The surface this nanobody covers is built mainly from helices, with some loop residues alongside, and it mixes aromatic and aliphatic side chains with charged ones. It belongs to the target, a bacterial tetratricopeptide repeat-like domain-containing protein.

Target sequence: MLGAQAWTEQATGNRDEALKLMRAAADLEDSSEKHVAMENRLYPMRELLADMLMVQNQPKAALTEYEASMKNSPMRLRGFYGAAKAADAVGDTKKARDYFDKLTRLTRNAESDRPELQEARKRVASQ

Starting nanobody: QVQLQESGGGLVQAGGSLRLSCAASGNISSFDLMGWYRQAPGKEREFVAAIYDDGSAIYADSVKGRFTISRDNAKNTVYLQMNSLKPEDTAVYYCASIYSGYWGQGTQVTVSS

Structure prediction before any mutation:
């Protein structure tokens, strides 16, 4: 699995090779038959690429990949949270607020103490 | 400055179970994955399972349905419950913070036939 190879490279310090492999995995997944791939995915490879970019302190690139991930995997909590945090990191406070707002709306009726939901609710409330 | 320490390895008969633990010191990013890798003699280190801080888990195909990764954020500890063990599961098991690149020292798991 290309994603597992990318994780191995990242964990051993080969950060550029890890990004190359993870991007290849995301591109391959995006080119797959949409119906079959979307039904069986737990985690979109493009979202995982964005998370890797965040840890590597590349939030502008991460934001691009989070938003690209939403084309095939809309309405994911981790996608909205990642996009909001990436937008904050690049100083786009309006976009960050918009994504935090989407996160709170998606989870309005959810009973969760998850820190990212608490953060989103505080951010939306502090207008 | 994350340090990882595995424990729980040992010798077990095929079909048996073991639970590995990985205690972490230091802060792990919510964008990172904590995970388990394993390395058998003469083979490359391979991915086993990974988990986000919210409990969302990812598994290698070879262990799906037999292994369960879990996390106790209050103890900063990650677990790997290994059931229905097979001789091919014999390896040194390593804990890692996958995106940050920190590794533990490894714990030996030996499954006898």
């Amino acid at each position: 699995m290309l994603g597992a190879q990318a994780w191995t490279e990242q964990a051993t310090g080969n950060r550029d090779e890890a990004l190359k492999l993870m991007r290849a995995a995301a591109d391959l997944e995006d080119s797959s038959e949409k119906h079959v791939a979307m039904e069986n995915r737990l985690y979109p490879m493009r979202e995982l690429l964005a998370d890797m970019l965040m840890v590597q302190n590349q939030p502008k690139a991460a934001l691009t990949e989070y938003e690209a991930s939403m084309k095939n995997s809309p309405m994911r909590l981790r996608g909205f949270y990642g996009a909001a945090k990436a937008a904050d990191a690049v100083g786009d406070t309006k976009k960050a607020r918009d994504y935090f707002d989407k996160l709170t709306r998606l989870t309005r009726n959810a009973e969760s103490d998850r820190p990212e939901l608490q953060e989103a609710r505080k951010r939306v409330a502090s207008q | 400055q994350v340090q990882l320490q595995e424990s729980g390895g040992g010798l077990v008969q095929a079909g048996g179970s073991l639970r590995l633990s990985c205690a972490a010191s230091g802060n792990i990013s919510s964008f990172d994955l904590m995970g388990w890798y394993r390395q058998a003699p003469g083979k490359e280190r391979e991915f086993v399972a990974a988990i986000y801080d919210d409990g969302s888990a990812i598994y290698a195909d070879s262990v799906k349905g037999r292994f369960t990764i879990s996390r106790d954020n209050a103890k900063n500890t990650v677990y790997l419950q290994m059931n229905s063990l097979k001789p091919e599961d014999t390896a040194v098991y390593y804990c890692a913070s996958i995106y940050s690149g920190y590794w533990g020292q490894g714990t030996q798991v030996t499954v006898s036939s």

Every structure and outcome here comes from computation, not from experiment. Residues are numbered sequentially along each chain, without an antibody numbering scheme.

The starting binder uses all three of its complementarity-determining regions (CDRs). CDR1 lies against the target's Met54, Arg78 and Tyr81, CDR2 against Tyr43, Leu48 and Arg114, and CDR3 against Trp7, Gln10 and Val55. Framework residues add contacts with the target's Ala4, Thr8 and Ala11. Each variant carries one or more substitutions in the binder and is compared with the reference, the best design so far.

What does Ser30Tyr do in CDR1?

Result: The variant is predicted to bind more tightly and becomes the reference. The serine meets the target only through a backbone hydrogen bond to Arg78. Tyrosine also hydrogen-bonds to Arg78, and it rests against that residue, Tyr81 and Glu116. Its broad ring probably helps by covering target surface that serine cannot reach.

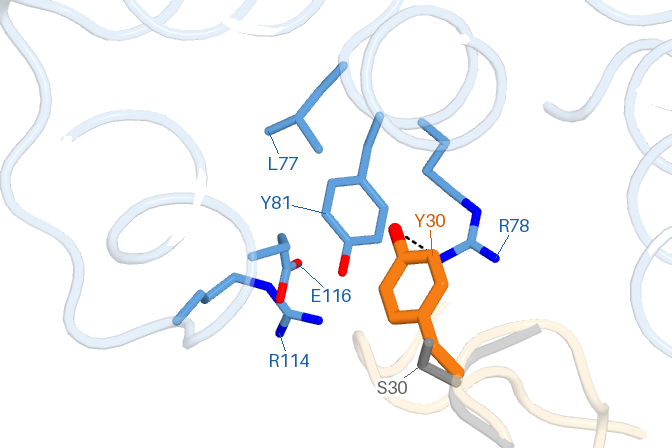
Ser30Tyr, with the old side chain in gray, the new one in orange, and target residues including Arg78, Tyr81 and Glu116 in blue. These views use one predicted model apiece and draw its polar contacts as dashes; a bond that most other predictions lack is treated as absent in the text.

How does Phe31Leu fare at the next position?

Result: It scores far below the reference. The binder's Phe31 sits among the target's Asp51, Met54, Tyr66, Gly82 and Lys85, and with leucine the complex cannot be modelled reliably. Both residues are hydrophobic, so the ring's size and flat shape may be what suits this site.

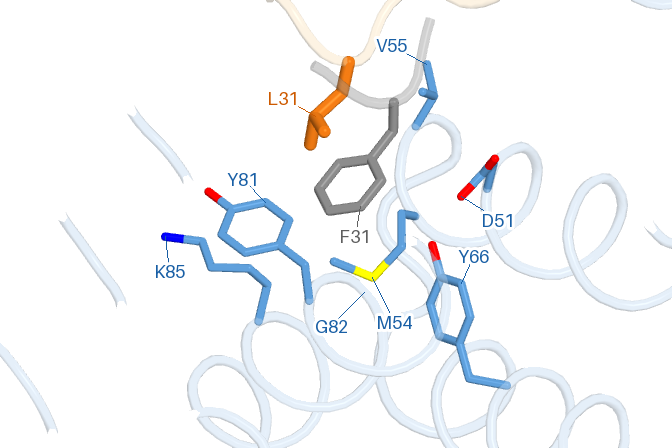
Phe31Leu laid onto the earlier design's pose, with target residues including Met54, Tyr66 and Lys85.

What happens with Ser29Arg, also in CDR1?

Result: Predicted binding is much weaker, and the substitution is dropped. The serine only grazes the target's Val55, yet the arginine variant has no dependable placement on the target. So slight a contact does not explain the loss.

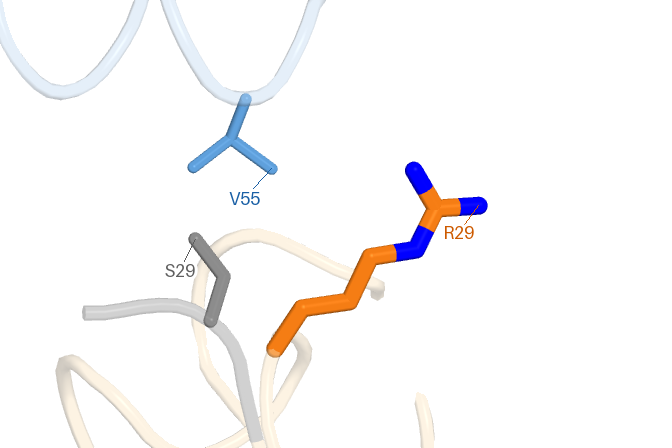
Ser29Arg laid onto the earlier design's pose, beside the target's Val55.

What is the effect of Tyr30Ile, an aliphatic side chain in place of an aromatic one?

Result: The variant scores about level with the reference, which keeps its tyrosine. Isoleucine lies against the target's Tyr81 and makes a backbone hydrogen bond to Arg78, but gives up the packing with Arg78 and Glu116. Nonpolar contact with Tyr81, which both residues provide, may be the useful part.

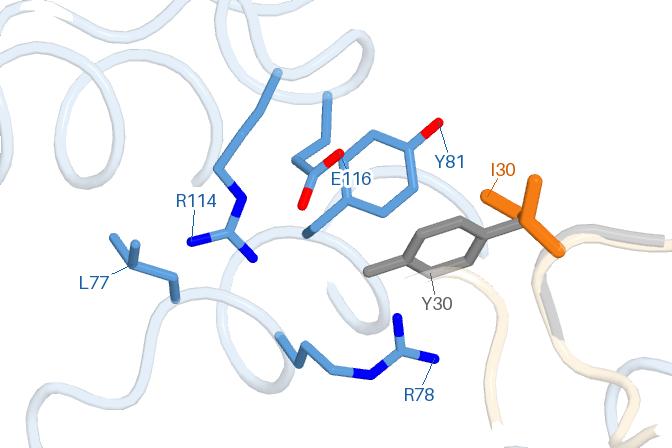
Tyr30Ile with the target's Arg78, Tyr81 and Glu116.

And Tyr30Asn, which puts an amide there?

Result: This variant is predicted to bind far more weakly and is set aside. Tyrosine's contacts with the target's Arg78, Tyr81 and Glu116 give way to an uncertain binding arrangement. Asparagine is close to isoleucine in size, so its polarity is a plausible cause.

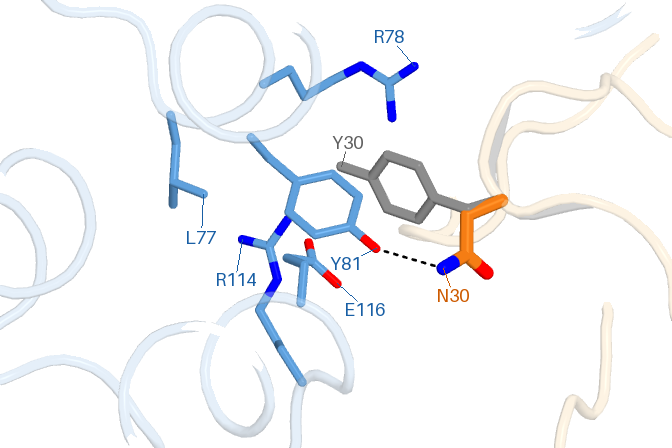
Tyr30Asn with the target's Arg78, Tyr81 and Glu116.

How does Phe31Met, with its flexible side chain, compare?

Result: It falls far below the reference. No trustworthy complex emerges once the ring is removed from between the target's Met54, Tyr66 and their neighbours. As with leucine, being hydrophobic does not appear to be enough.

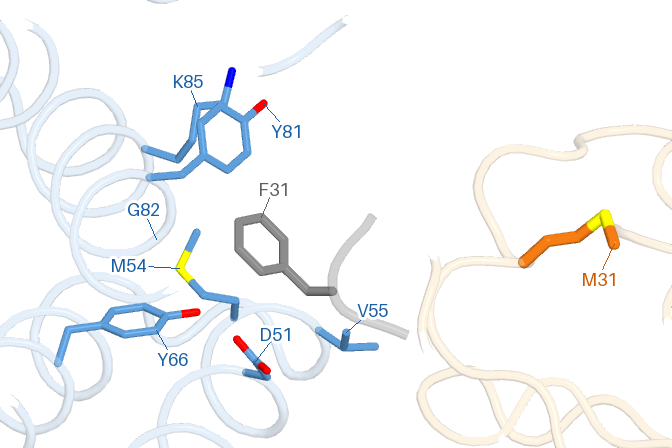
Phe31Met laid onto the earlier design's pose, with target residues including Met54, Tyr66 and Lys85.

Moving to CDR2, what does Ile58Val do?

Result: The variant is expected to bind much more weakly, so it is not kept. The isoleucine leans on the target's Trp7, while the valine variant cannot be placed with confidence. A shorter side chain may cover the indole ring less well, though that is a small change to account for so large an effect.

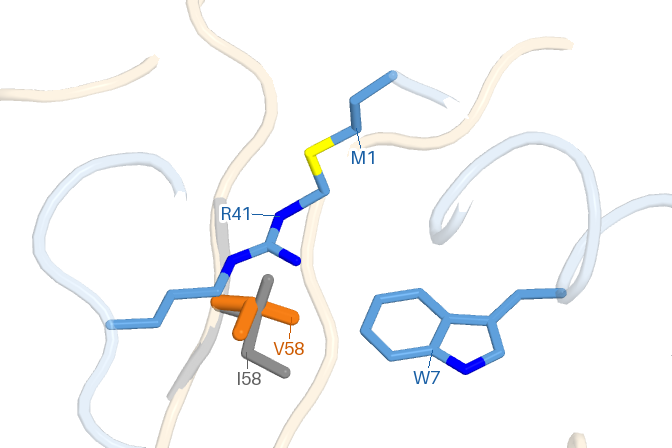
Ile58Val laid onto the earlier design's pose, with the target's Met1, Trp7 and Arg41.

What about Ile58Phe at the same position?

Result: It scores above the reference and replaces it. Phenylalanine keeps the contact with the target's Trp7 and also reaches Tyr43, which isoleucine does not touch in the design it replaces. Together with valine, this suggests that the position rewards a side chain large enough to span both aromatic residues.

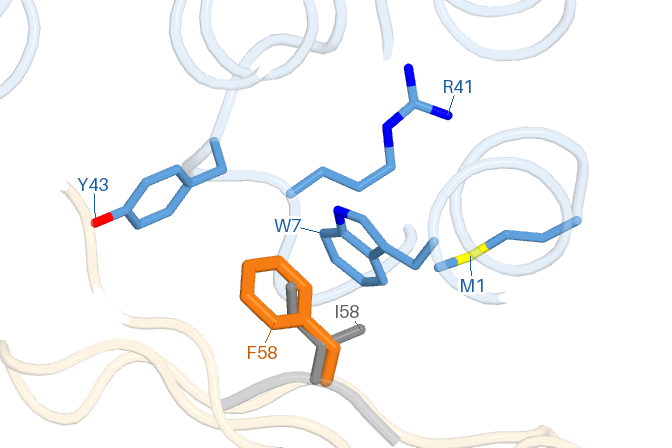
Ile58Phe with target residues including Trp7 and Tyr43.

What follows from Tyr52Ala in CDR2?

Result: The variant scores far below the reference. The binder's Tyr52 nestles against the target's Tyr43, Leu48 and Arg78 and hydrogen-bonds to Asp51. Alanine has neither the ring nor the hydroxyl for those roles, and the modelled complex becomes unreliable.

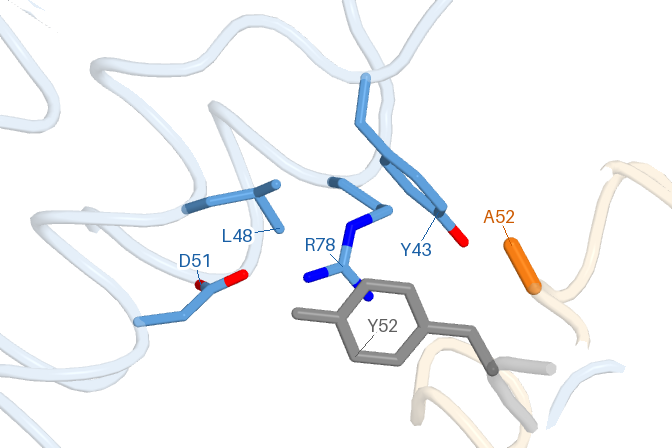
Tyr52Ala with the target's Tyr43, Leu48, Asp51 and Arg78.

How does the branched side chain of Tyr52Val fare?

Result: Again the prediction is for much weaker binding, and Tyr52 stays. The binder's position on the target is once more unresolved. Valine is probably too short to replace the ring and has no side-chain donor for the target's Asp51, although neither variant separates lost packing from the lost hydrogen bond.

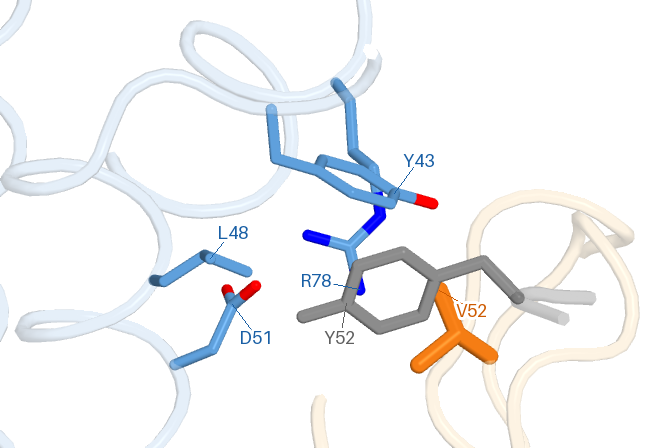
Tyr52Val with the target's Tyr43, Leu48, Asp51 and Arg78.

What does Leu33Pro/Ser56Gly do, changing CDR1 and CDR2 together?

Result: The pair is predicted to bind more tightly, and both substitutions are carried forward. Proline touches the target's Trp7, as leucine does, while glycine trades serine's packing against Tyr43 for a backbone hydrogen bond to it. Elsewhere, the binder's Ala50 meets Trp7 and its Asp53 forms a salt bridge with the target's Arg114. Proline restricts a backbone and glycine frees it, so the loops may settle differently, but neither substitution can be credited alone.

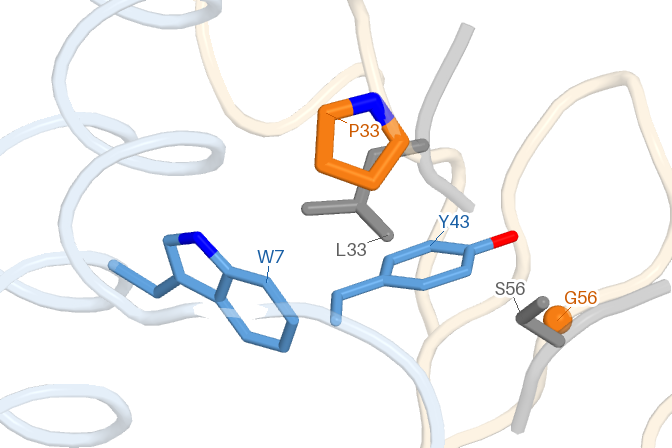
Leu33Pro/Ser56Gly with the target's Trp7 and Tyr43.

Back in CDR1, what is the effect of Phe31Ala?

Result: It scores below the reference and is not adopted. Alanine retains contact with the target's Asp51 but loses Met54, Tyr66, Tyr81, Gly82 and Lys85. The binder's Tyr30 leaves the target's Glu116, touches Gly82, and hydrogen-bonds to Tyr66 and, through its backbone, to Arg78. This may partly compensate for the missing ring. The drop is milder than with leucine or methionine, but those belong to an earlier reference and are not directly comparable.

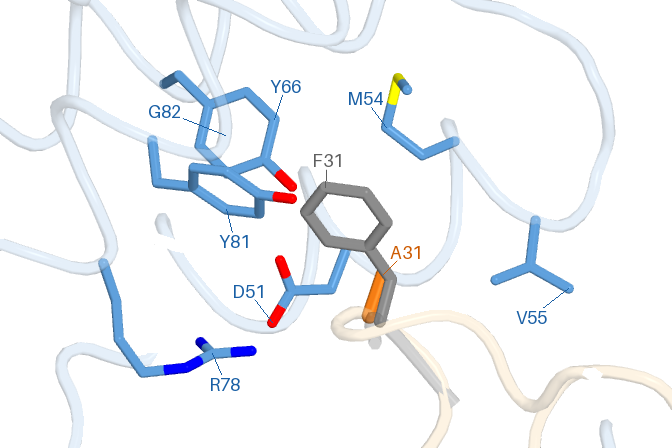
Phe31Ala with target residues including Asp51, Met54, Tyr66 and Tyr81.

In CDR3, how does Tyr99Phe/Ser100Glu compare?

Result: Predicted binding is essentially unchanged, and the reference stands. Phenylalanine keeps tyrosine's packing with the target's Trp7, Gln10, Asp51, Met52 and Val55, but loses the hydrogen bonds to Trp7 and the Leu48 backbone. Glutamate, like serine, only brushes Val55. The binder's Tyr37 gains a hydrogen bond to the target's Thr8, and its Tyr52 meets Trp7. The hydroxyl at position 99 seems dispensable, though the paired changes could offset each other.

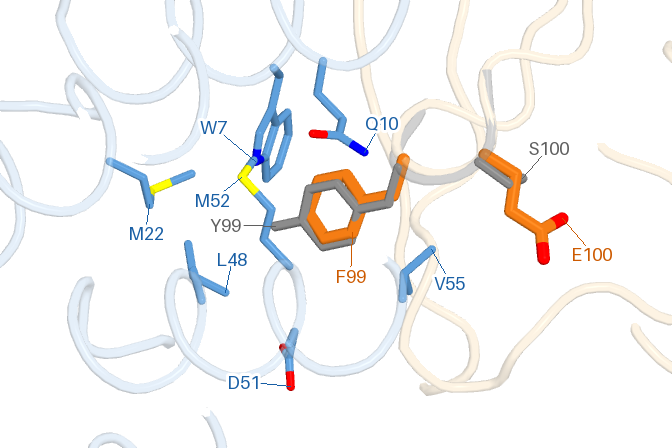
Tyr99Phe/Ser100Glu with target residues including Trp7, Gln10, Leu48 and Val55.

What does Ser29Gln do in CDR1?

Result: The variant is predicted to bind more weakly, so serine remains. Glutamine makes no lasting contact, losing even serine's light touch on the target's Val55. The salt bridge to the target's Arg114 passes from the binder's Asp53 to Asp54, and its Tyr52 gains contact with Trp7. These shifts offer no clear explanation, but both longer replacements fare poorly, so serine may help shape the loop.

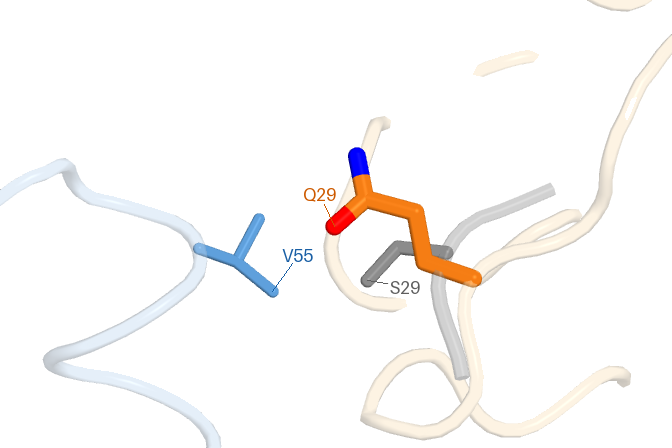
Ser29Gln beside the target's Val55.

What happens when Tyr99Trp enlarges the CDR3 ring?

Result: The variant lands far below the reference. Tryptophan keeps tyrosine's packing and adds the target's Leu48, but lacks its hydrogen bonds to Trp7 and the Leu48 backbone. The binder also loses the hydrogen bond from its Tyr52 to Asp51 and the backbone bond from its Ile98 to Ala11. New contacts, including a salt bridge from the binder's Asp53 to the target's Arg78, do not compensate. The larger ring may push neighbouring residues out of position.

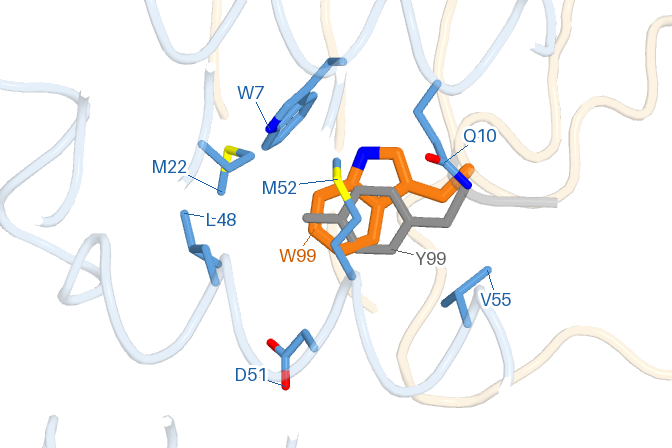
Tyr99Trp with target residues including Trp7, Leu48, Asp51 and Met52.

How does Tyr30Phe/Tyr99Met fare, with substitutions in CDR1 and CDR3?

Result: It scores about the same as the reference, and neither substitution is kept. Phe30 preserves contact with the target's Tyr81 and Glu116 and adds Arg78. Met99 has the same packing partners as tyrosine, without its side-chain hydrogen bonds. The binder's Tyr37 gains a hydrogen bond to the target's Thr8, while its Gly56 loses the one to Tyr43. Unless opposing effects cancel, neither position needs a hydroxyl.

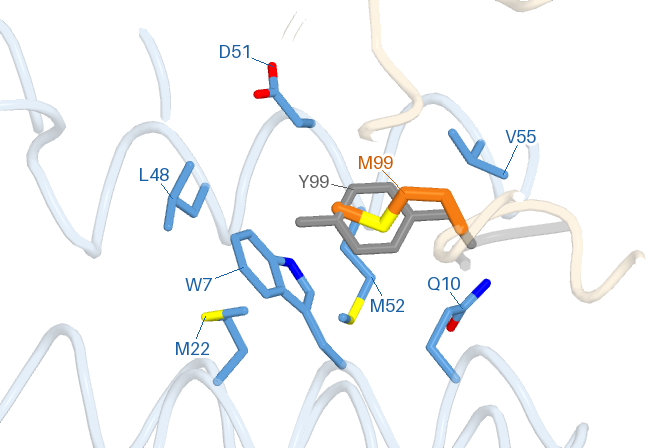
Tyr99Met with target residues including Trp7, Gln10, Met52 and Val55.

What is the effect of Tyr99Leu?

Result: Tighter binding is predicted, making this the new reference. Leucine keeps the backbone hydrogen bond to the target's Gln10 and sits against Gln10, Asp51, Met52 and Val55, while giving up Trp7 and the bond to Leu48. The binder's Tyr37 hydrogen-bonds to Thr8 and its Tyr52 meets Trp7, but both gains also occur with tryptophan, so they cannot explain the outcome alone. A compact hydrophobic side chain may simply fit with less strain.

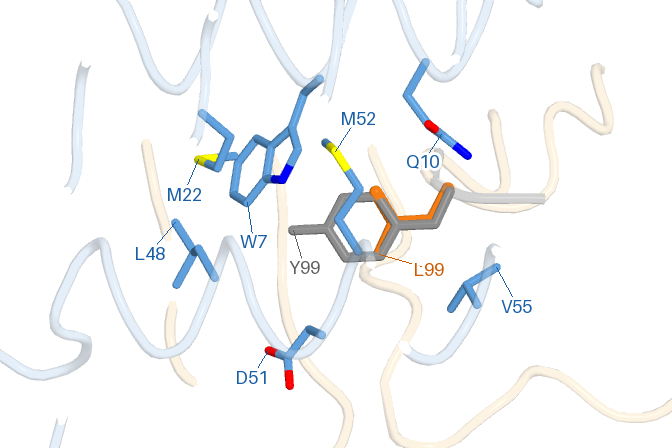
Tyr99Leu with target residues including Gln10, Asp51, Met52 and Val55.

What does Pro33Asp/Leu99Glu do, with acidic residues in CDR1 and CDR3?

Result: It scores far below the reference and is discarded, with no reliable complex to inspect. Aspartate replaces a proline that rests on the target's Trp7, and glutamate replaces a leucine beside Met52, Val55 and the acidic Asp51. Burying charge and repelling Asp51 are both plausible costs, but the two substitutions cannot be judged separately.

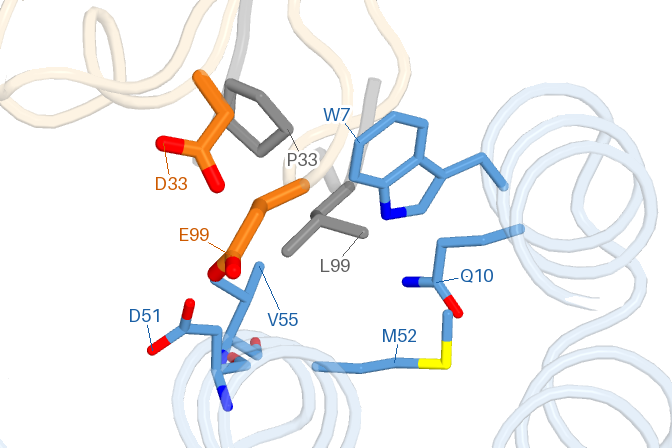
Pro33Asp/Leu99Glu laid onto the earlier design's pose, with target residues including Trp7, Asp51 and Met52.

The best design overall carries Ser30Tyr/Leu33Pro/Ser56Gly/Ile58Phe/Tyr99Leu. It is predicted to bind much more tightly than the starting nanobody, and its interface is modelled with confidence.

Final nanobody: QVQLQESGGGLVQAGGSLRLSCAASGNISYFDPMGWYRQAPGKEREFVAAIYDDGGAFYADSVKGRFTISRDNAKNTVYLQMNSLKPEDTAVYYCASILSGYWGQGTQVTVSS

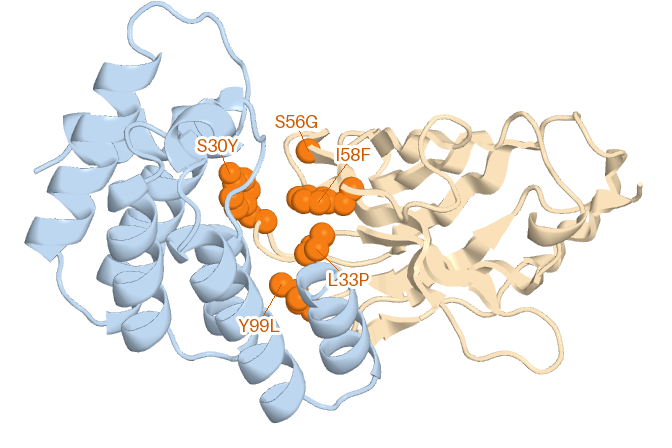
The whole final complex, with the target in pale blue, the binder in pale orange, and side chains that differ from the start as orange spheres.

For this target, the predictions favor a binder anchored by aromatic rings: Phe31 among the target's Met54, Tyr66 and Tyr81, Tyr52 against Leu48 with a hydrogen bond to Asp51, and Phe58 across Trp7 and Tyr43. Binder position 30 suits a sizeable, mostly nonpolar side chain against the target's Tyr81, and position 99 suits a compact hydrophobic one, leucine above all, beside Met52 and Val55. Pro33 and Gly56 are favored as a pair. The binder's Tyr37, Phe47, Ile98 and Trp103 complete the modelled interface along the target's first helix, though no variant tests them.

The predictions argue against removing the ring at binder position 31 or 52, shortening position 58, lengthening Ser29, placing asparagine at 30 or tryptophan at 99, and putting acidic residues at 33 and 99 together.